The target was a DUF4406 domain-containing protein from Schaalia.

Target sequence: MTKKVYISGPMTGRPDKNIDEFNKAEDLLLKAGYWVLNPTSNGLADTAPWEDHMRADLRMLSVADALAFLPDWEKSRGARLEIEVAHALNIPTRPVSDYVMGTSA

Starting nanobody, numbered sequentially along its chain: EVQLVESGGGVVQPGRSLRLSCAASGFLLSNNKMHWVRQAPGKGLEWIGWIDKKGTTSYNPSLKSLVTISRDDSTNTLYLQMNSLRAEDTAIYYCARSIFLPFEGLDDYWGKGTLVTVSS

Backbone model:
């Protein structure tokens, strides 16, 4: 069974650039053979309240086998919360680079 | 309503080519990143590739020389071209707006799939 990896990282305050970083991480993880849970694809409008995004994203995290974090996750309230939830649920948390072993390019 | 309908599957001989279609309704393909995935008998899901809003594609490295994803925005149709088909390409093929496995309350639009059987 293919492992599902949730991507966690900052989203607020940097909408276009951070979406690109989530999508780059998604592409790397897909190429490494993982399924990807990408919160930028949670189906909610960007203008939806933070709490609605967090609920949807926590539902994604709850079915994840692992969490991959982007740079600067510590600066994001949502990412910090997600990582605390992951720790409580014994979901492994690692940088994106740890999942891809992607230095073979 | 949002709907994805795959078609073009069937029985095909090894070495042949096949083009699958995915008709989308209720949303524009050009506004969404779209994926093709497949599931062979007794296997897990395998990601084939995606096409983004700009038309940029990315492929599973094990398949990249064998498949091509394209999109016709005027008909709102997604395509998967498969070449040099082998028995191991036998699978149900799906198009998807998200490859996230859905819980209730999340939009995860997958088609019902189309079966491709590669057999002599």
């Amino acid at each position: 069974m293919t492992k599902k990896v949730y991507i966690s990282g900052p989203m607020t305050g940097r909408p276009d650039k951070n979406i690109d970083e989530f999508n780059k991480a998604e592409d790397l993880l897909l190429k490494a053979g993982y399924w990807v849970l990408n919160p930028t694809s949670n189906g909610l409008a960007d203008t939806a309240p933070w709490e609605d995004h967090m609920r949807a994203d926590l539902r994604m995290l709850s079915v994840a086998d692992a969490l991959a974090f982007l740079p600067d996750w510590e600066k994001s309230r949502g990412a910090r919360l997600e990582i605390e939830v992951a720790h409580a649920l014994n979901i492994p948390t690692r940088p994106v680079s740890d999942y891809v072993m992607g230095t073979s390019a | 309503e949002v709907q994805l309908v795959e078609s073009g599957g069937g029985v095909v001989q090894p070495g042949r080519s096949l083009r699958l279609s995915c008709a989308a309704s209720g949303f524009l393909l050009s506004n969404n990143k779209m994926h093709w995935v497949r599931q062979a008998p007794g296997k897990g899901l395998e990601w084939i590739g995606w096409i983004d809003k700009k038309g940029t594609t990315s492929y599973n490295p094990s398949l990249k020389s064998l498949v091509t994803i394209s999109r016709d925005d005027s008909t709102n149709t997604l395509y998967l071209q498969m070449n040099s088909l082998r028995a191991e390409d036998t699978a149900i093929y799906y198009c998807a707006r998200s490859i996230f496995l859905p819980f209730e309350g999340l939009d995860d639009y997958w088609g019902k799939g189309t079966l491709v059987t590669v057999s002599s």

All structures and effects described here were computed by prediction, and none was confirmed by experiment.

The first nanobody mutant, Tyr59His in CDR2 with Leu101Asp in CDR3, ranked worse than the starting design, which remained the template. Tyr59 had grazed target Lys31, and Leu101 had rested against target Lys4. The mutant could not be placed reliably, so nothing showed whether the aspartate could pair with Lys4.

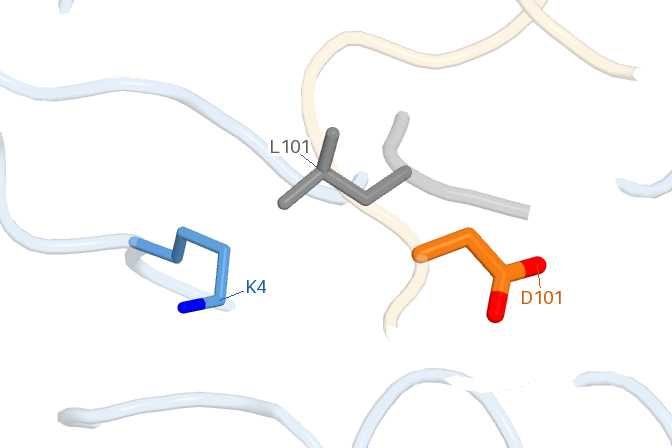
Leu101Asp beside target Lys4, with the old side chain in gray, the new one in orange and the target in blue. These views use one predicted model apiece and draw its polar contacts as dashes; the description keeps to bonds found in a majority of the models.

Ile99Phe with Leu101Phe, both in CDR3, ranked better and became the template. Ile99 had packed against target Leu30 and Trp35; with the binder repositioned, Phe99 met Trp35, Val36 and Met60, while Phe101 made no lasting contact. Binder Phe103 moved from target Val63 to Lys4 and Trp35, and binder Phe100 left target Leu37. Neither mutation could be credited alone.

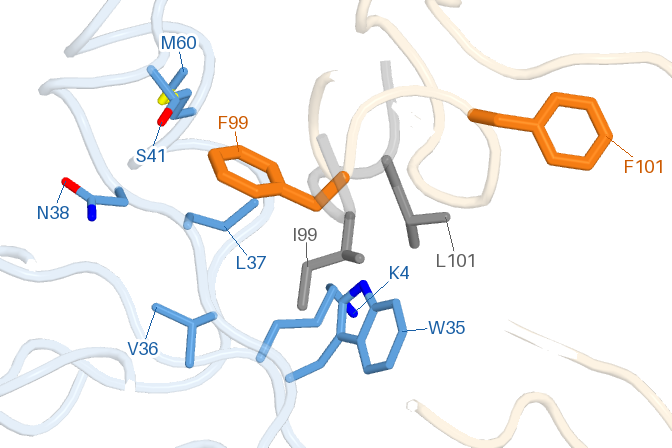
Ile99Phe and Leu101Phe with target Lys4, Trp35, Val36 and Met60.

Computed binding went down sharply with Lys33Gln in CDR1 and Ser98Gln in CDR3. Lys33 had formed a salt bridge with target Glu26, whereas Ser98 had only brushed target Ser41. The lost charge was a plausible cause, although no dependable complex emerged.

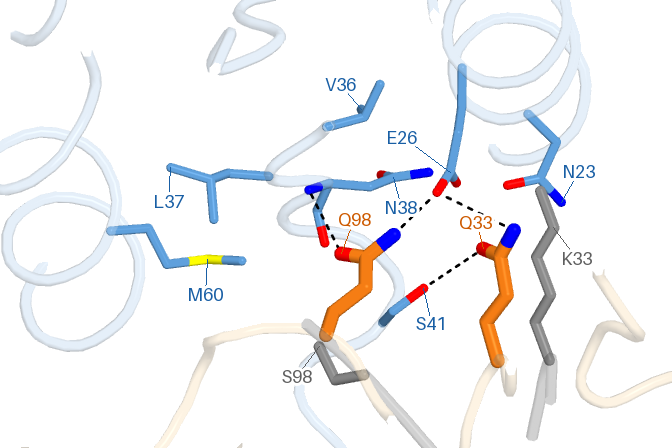
Lys33Gln and Ser98Gln near target Asn23, Glu26 and Ser41.

The CDR3 mutant Asp107Tyr ranked worse. Asp107 had no persistent partner on the target and the mutant's placement was uncertain, leaving the drop unexplained.

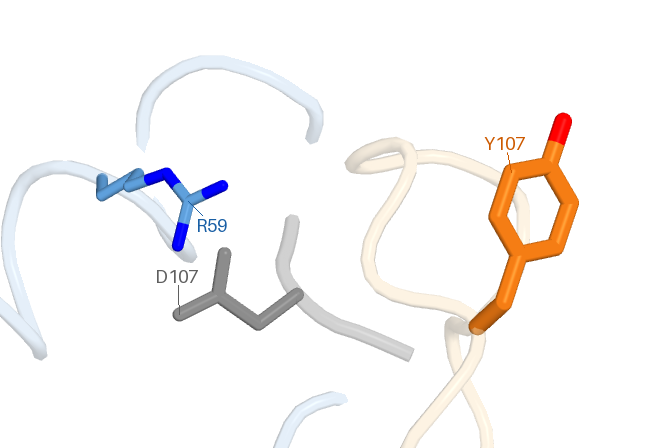
Asp107Tyr, overlaid on the template's pose, near target Arg59.

Combining Trp50Phe in CDR2 with Phe100Tyr in CDR3 lowered computed binding. Phe50 lay against target Asp27 and Leu30 but lacked the ring NH with which tryptophan could hydrogen-bond to Asp27, a possible reason for the decline. Tyr100 kept the contact with target Met60, and binder Lys33 gained a hydrogen bond to target Asn23.

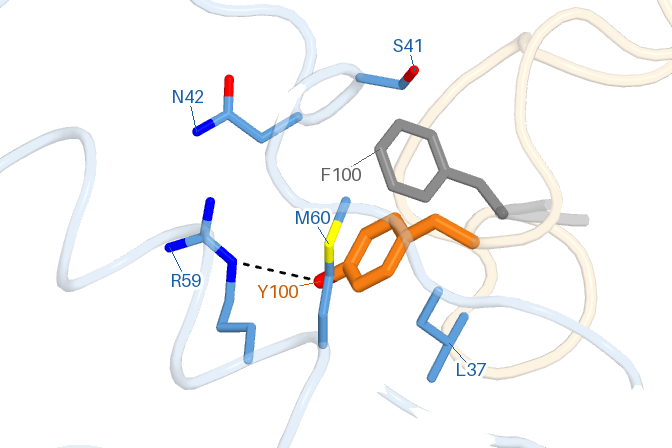
Phe100Tyr among target Leu37, Arg59 and Met60.

Phe99Leu ranked better and was carried forward. Where phenylalanine had touched target Trp35, Val36 and Met60, leucine packed against Leu30 and Trp35 and made a backbone hydrogen bond to Trp35. Binder Phe100 regained target Leu37, while binder Phe103 left target Lys4 and Trp35. The smaller hydrophobic side chain may have let CDR3 settle against the target strand.

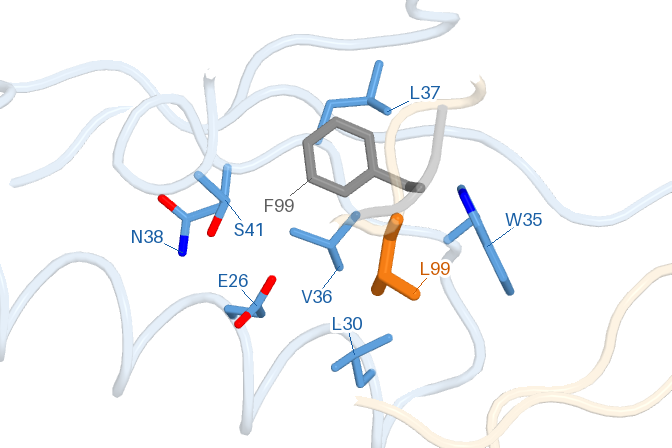
Phe99Leu with target Leu30, Trp35, Val36 and Leu37.

Leu99Ile, which restored the starting residue, ranked far worse. Isoleucine retained leucine's contacts and added target Val36, but binder Ser98 lost a hydrogen bond to the backbone of target Ser41, and binder Phe100 lost target Arg59. Branching close to the backbone may have disturbed these neighbors in the loop.

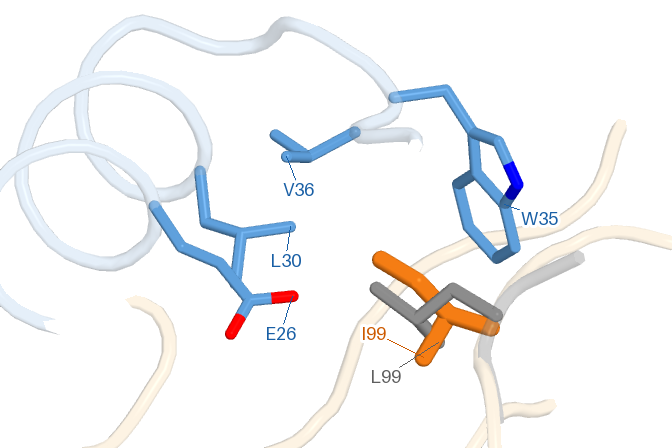
Leu99Ile with target Glu26, Leu30, Trp35 and Val36.

Met34Ile in CDR1 left the ranking essentially unchanged and was not kept. Neither side chain engaged the target consistently, although binder Lys33 picked up a hydrogen bond to target Asn23.

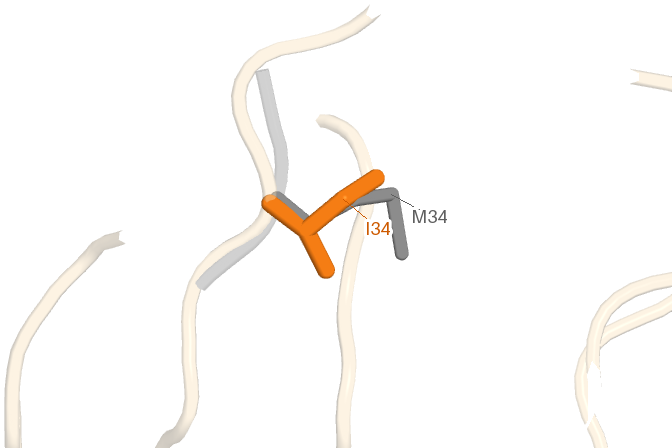
Met34Ile, with no target residue close enough to draw.

Asn31Asp in CDR1 with Phe103Gln in CDR3 ranked level with the template, which was retained. Neither position held the target before or after, and the loss of binder Tyr109's contact with target Gly43 had no evident cost.

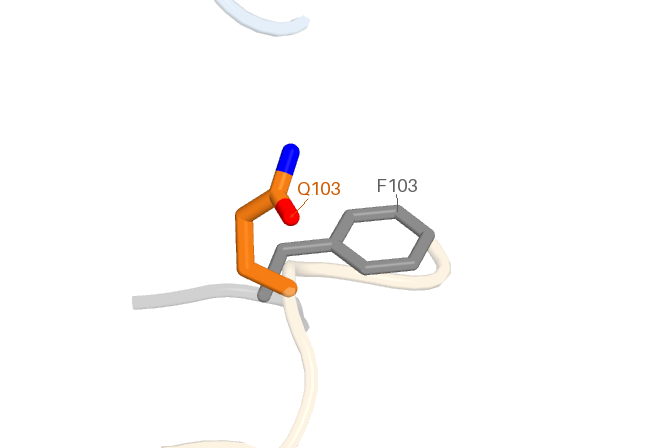
Phe103Gln, with no target residue in drawing range.

With Lys33Arg and His35Asn in CDR1, computed binding went down. Arginine preserved the salt bridge to target Glu26 and both packed against and hydrogen-bonded to Asn23, while Asn35 gave up histidine's faint contact with Glu26. These contacts did not readily explain the decline.

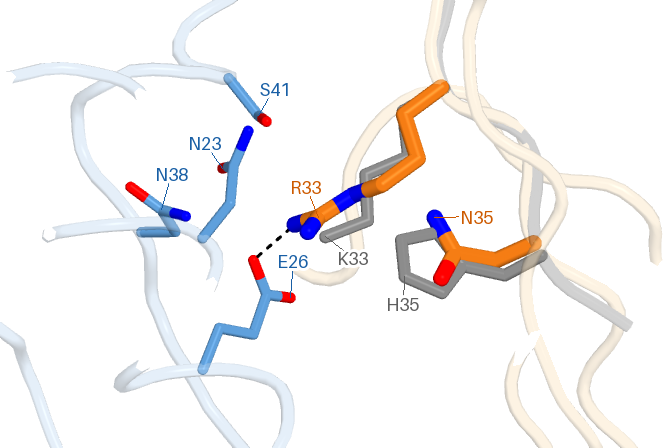
Lys33Arg and His35Asn near target Asn23 and Glu26.

Lys33Asn alone ranked far worse. No trustworthy arrangement was predicted, but a short, neutral amide cannot reproduce the salt bridge to target Glu26, suggesting that lysine's charge and reach mattered.

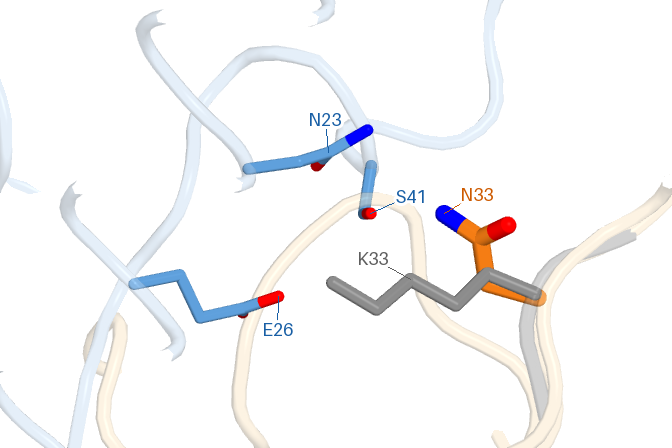
Lys33Asn, superimposed on the template's pose, with target Asn23, Glu26 and Ser41.

The triple mutant Tyr59Asp, Phe101Ile and Phe103Gln raised computed binding and became the template. Asp59, like tyrosine, only skimmed target Lys31. In CDR3, Ile101 and Gln103 lightly touched target Trp35 and Val63, respectively, where the phenylalanines had made no stable contact, and binder Lys33 gained packing against target Asn23. These small changes singled out no one mutation.

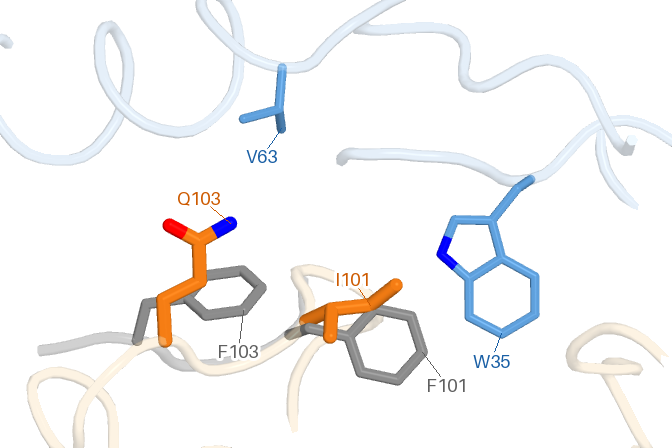
Phe101Ile and Phe103Gln with target Trp35 and Val63.

Computed binding held steady with Asn32His in CDR1, which was not adopted. Position 32 had no regular target partner in either form, and binder Lys33 lost its packing against target Asn23 without apparent penalty.

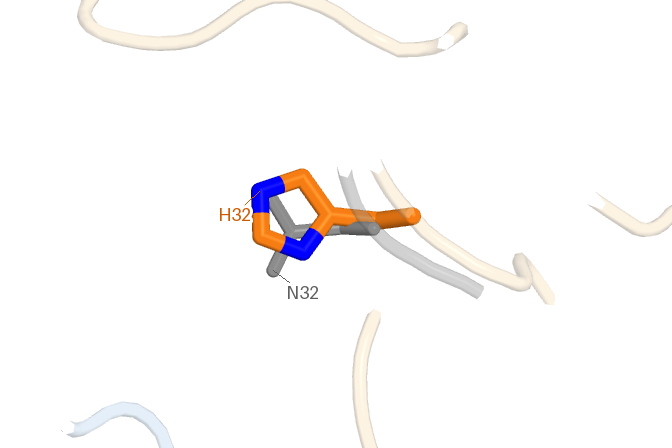
Asn32His, with no target residue near enough to show.

Asp59Tyr together with Leu99His ranked far worse. Position 59 still grazed target Lys31, but His99 lost leucine's packing and backbone hydrogen bond to target Trp35. The binder shifted, and its Lys33, Phe100 and Tyr109 lost contacts with target Asn23, Val63 and Asn42, respectively. A polar ring probably suited this hydrophobic patch poorly.

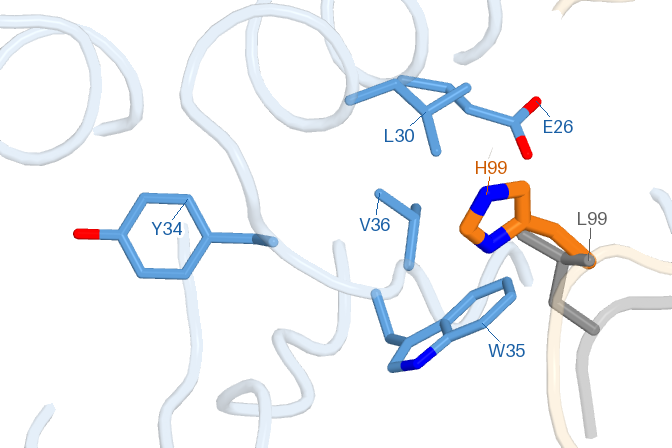
Leu99His with target Leu30, Tyr34, Trp35 and Val36.

Asp59Tyr by itself ranked about the same, and the template kept Asp59. Both residues made only marginal contact with target Lys31. This pointed to His99 as the cause of the preceding drop, and suggested that the triple mutant's gain owed little to Asp59.

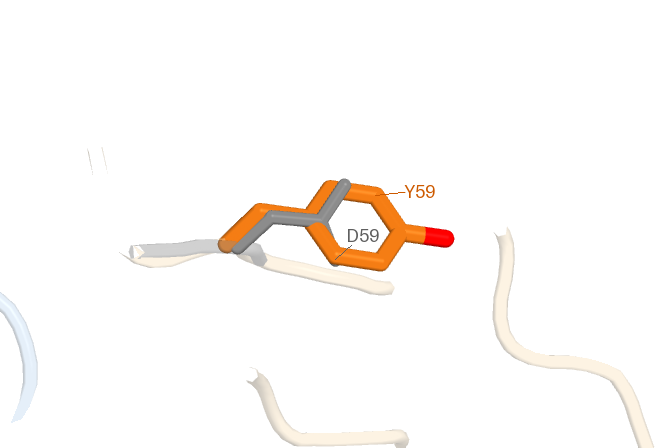
Asp59Tyr, with no target residue close enough to include.

Lys33Ser paired with Arg97Gln in CDR3 sent computed binding far down. Lys33 had engaged target Asn23 and Glu26, while Arg97 had merely brushed target Ser41 and Gly43. The mutant had no well-defined position on the target; the missing salt bridge was the likelier cause, given the result for Lys33Asn.

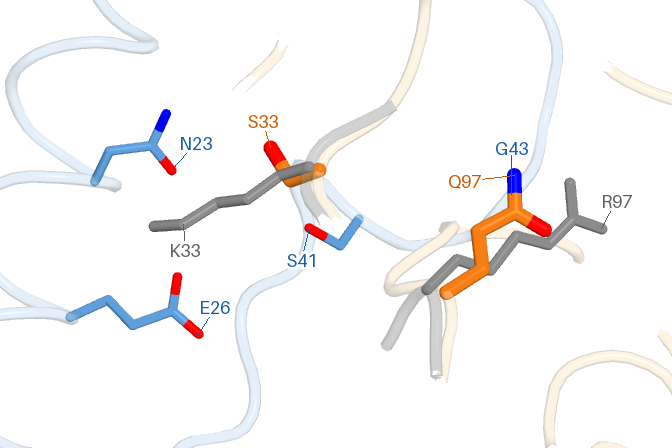
Lys33Ser and Arg97Gln, laid over the template's pose, with target Asn23, Glu26, Ser41 and Gly43.

Ser58Tyr in CDR2 ranked worse. Serine had hydrogen-bonded to Asp27 and Lys31 on the target helix, whereas tyrosine scarcely touched Asp27, and binder Trp50 also lost its hydrogen bond to that aspartate. The large ring apparently could not put its hydroxyl where serine's had been.

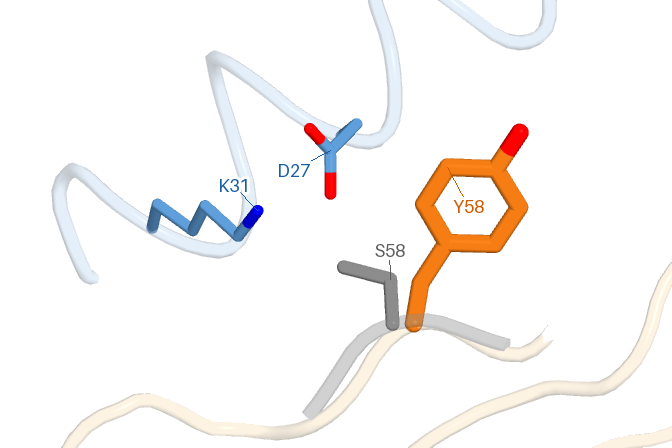
Ser58Tyr beside target Asp27 and Lys31.

Leu99Gly brought a large fall in computed binding. Glycine lost the packing and backbone hydrogen bond to target Trp35 and only grazed Met60. In the displaced binder, Trp47 and Trp50 gained packing against target Asp27 and Asn23, respectively, and Lys53 formed a salt bridge with target Asp46. However, binder Lys33, Leu45 and Ser58 lost contacts with target Asn23, Trp35 and Lys31, respectively. Leucine's side chain seemed to have held the wider interface in register.

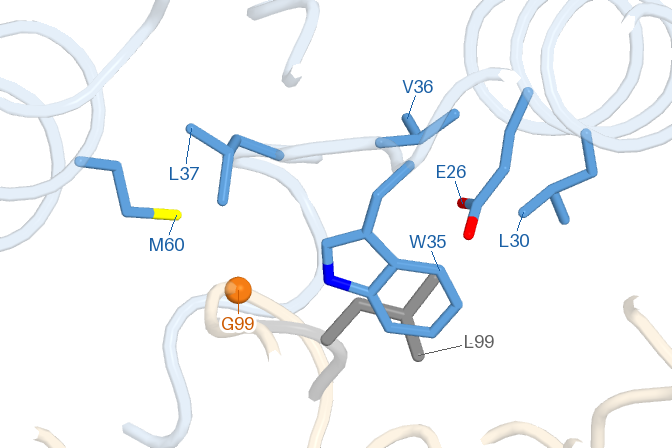
Leu99Gly with target Leu30, Trp35, Leu37 and Met60.

The combination of Lys33Arg, Ser58Thr and Arg97Tyr ranked far worse. It altered the partners of target Asn23, Glu26, Asp27 and Lys31 at once, along with a light contact at Ser41 and Gly43. No reliable complex was obtained, and the three effects could not be separated.

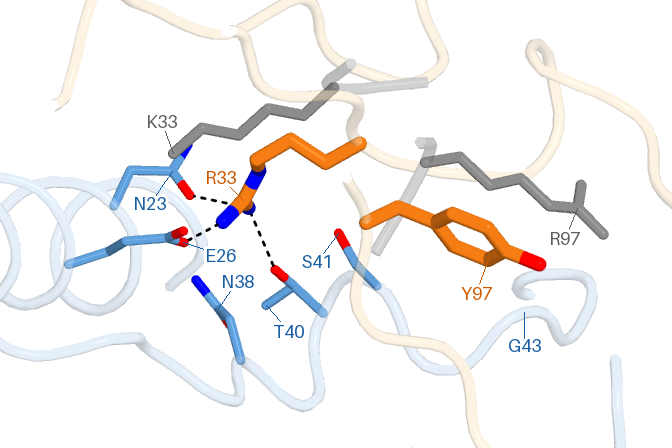
Lys33Arg and Arg97Tyr near target Asn23, Glu26, Ser41 and Gly43.

The best design overall carried Tyr59Asp, Ile99Leu, Leu101Ile and Phe103Gln. It ranked far better than the starting nanobody, and its interface was predicted with moderate confidence.

Final sequence: EVQLVESGGGVVQPGRSLRLSCAASGFLLSNNKMHWVRQAPGKGLEWIGWIDKKGTTSDNPSLKSLVTISRDDSTNTLYLQMNSLRAEDTAIYYCARSLFIPQEGLDDYWGKGTLVTVSS

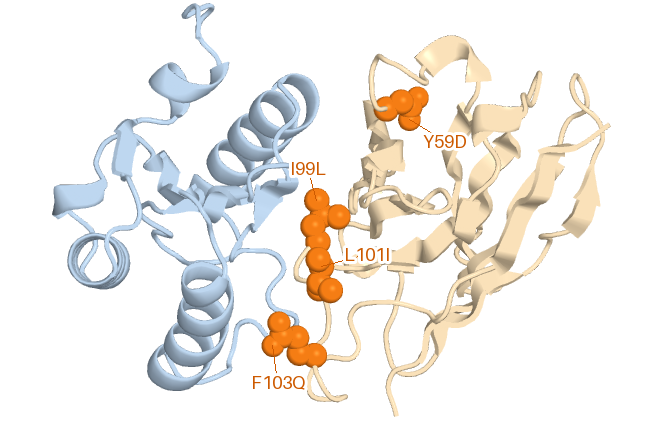
The whole final complex, with the target in pale blue, the binder in pale orange and side chains that differ from the start as orange spheres.

The predictions favored a binder that covered the target's hydrophobic surface around Trp35 and made polar contacts along the neighboring helix. Leucine was preferred at binder position 99, where it packed against target Trp35 and made a backbone hydrogen bond to it. Framework Val37, Leu45 and Trp110 met the same tryptophan, framework Trp47 covered target Leu30, and the aromatic ring of binder Phe100 lay against target Leu37, Arg59, Met60 and Val63. Along the helix, the favored binder residues were a positively charged lysine at 33 for target Glu26 and Asn23, a hydrogen-bonding tryptophan at 50 for target Asp27, and a small serine at 58 for target Asp27 and Lys31.

In the binder, the predictions disfavored glycine, histidine, isoleucine or phenylalanine in place of Leu99, neutral residues at 33, and a bulky ring at 58. Mutants containing Arg33, Phe50 or Tyr100 also ranked worse, although none of these was tested alone. The substitutions tried at binder positions 31, 32 and 34, and the choice of aspartate or tyrosine at 59, made little difference to computed binding.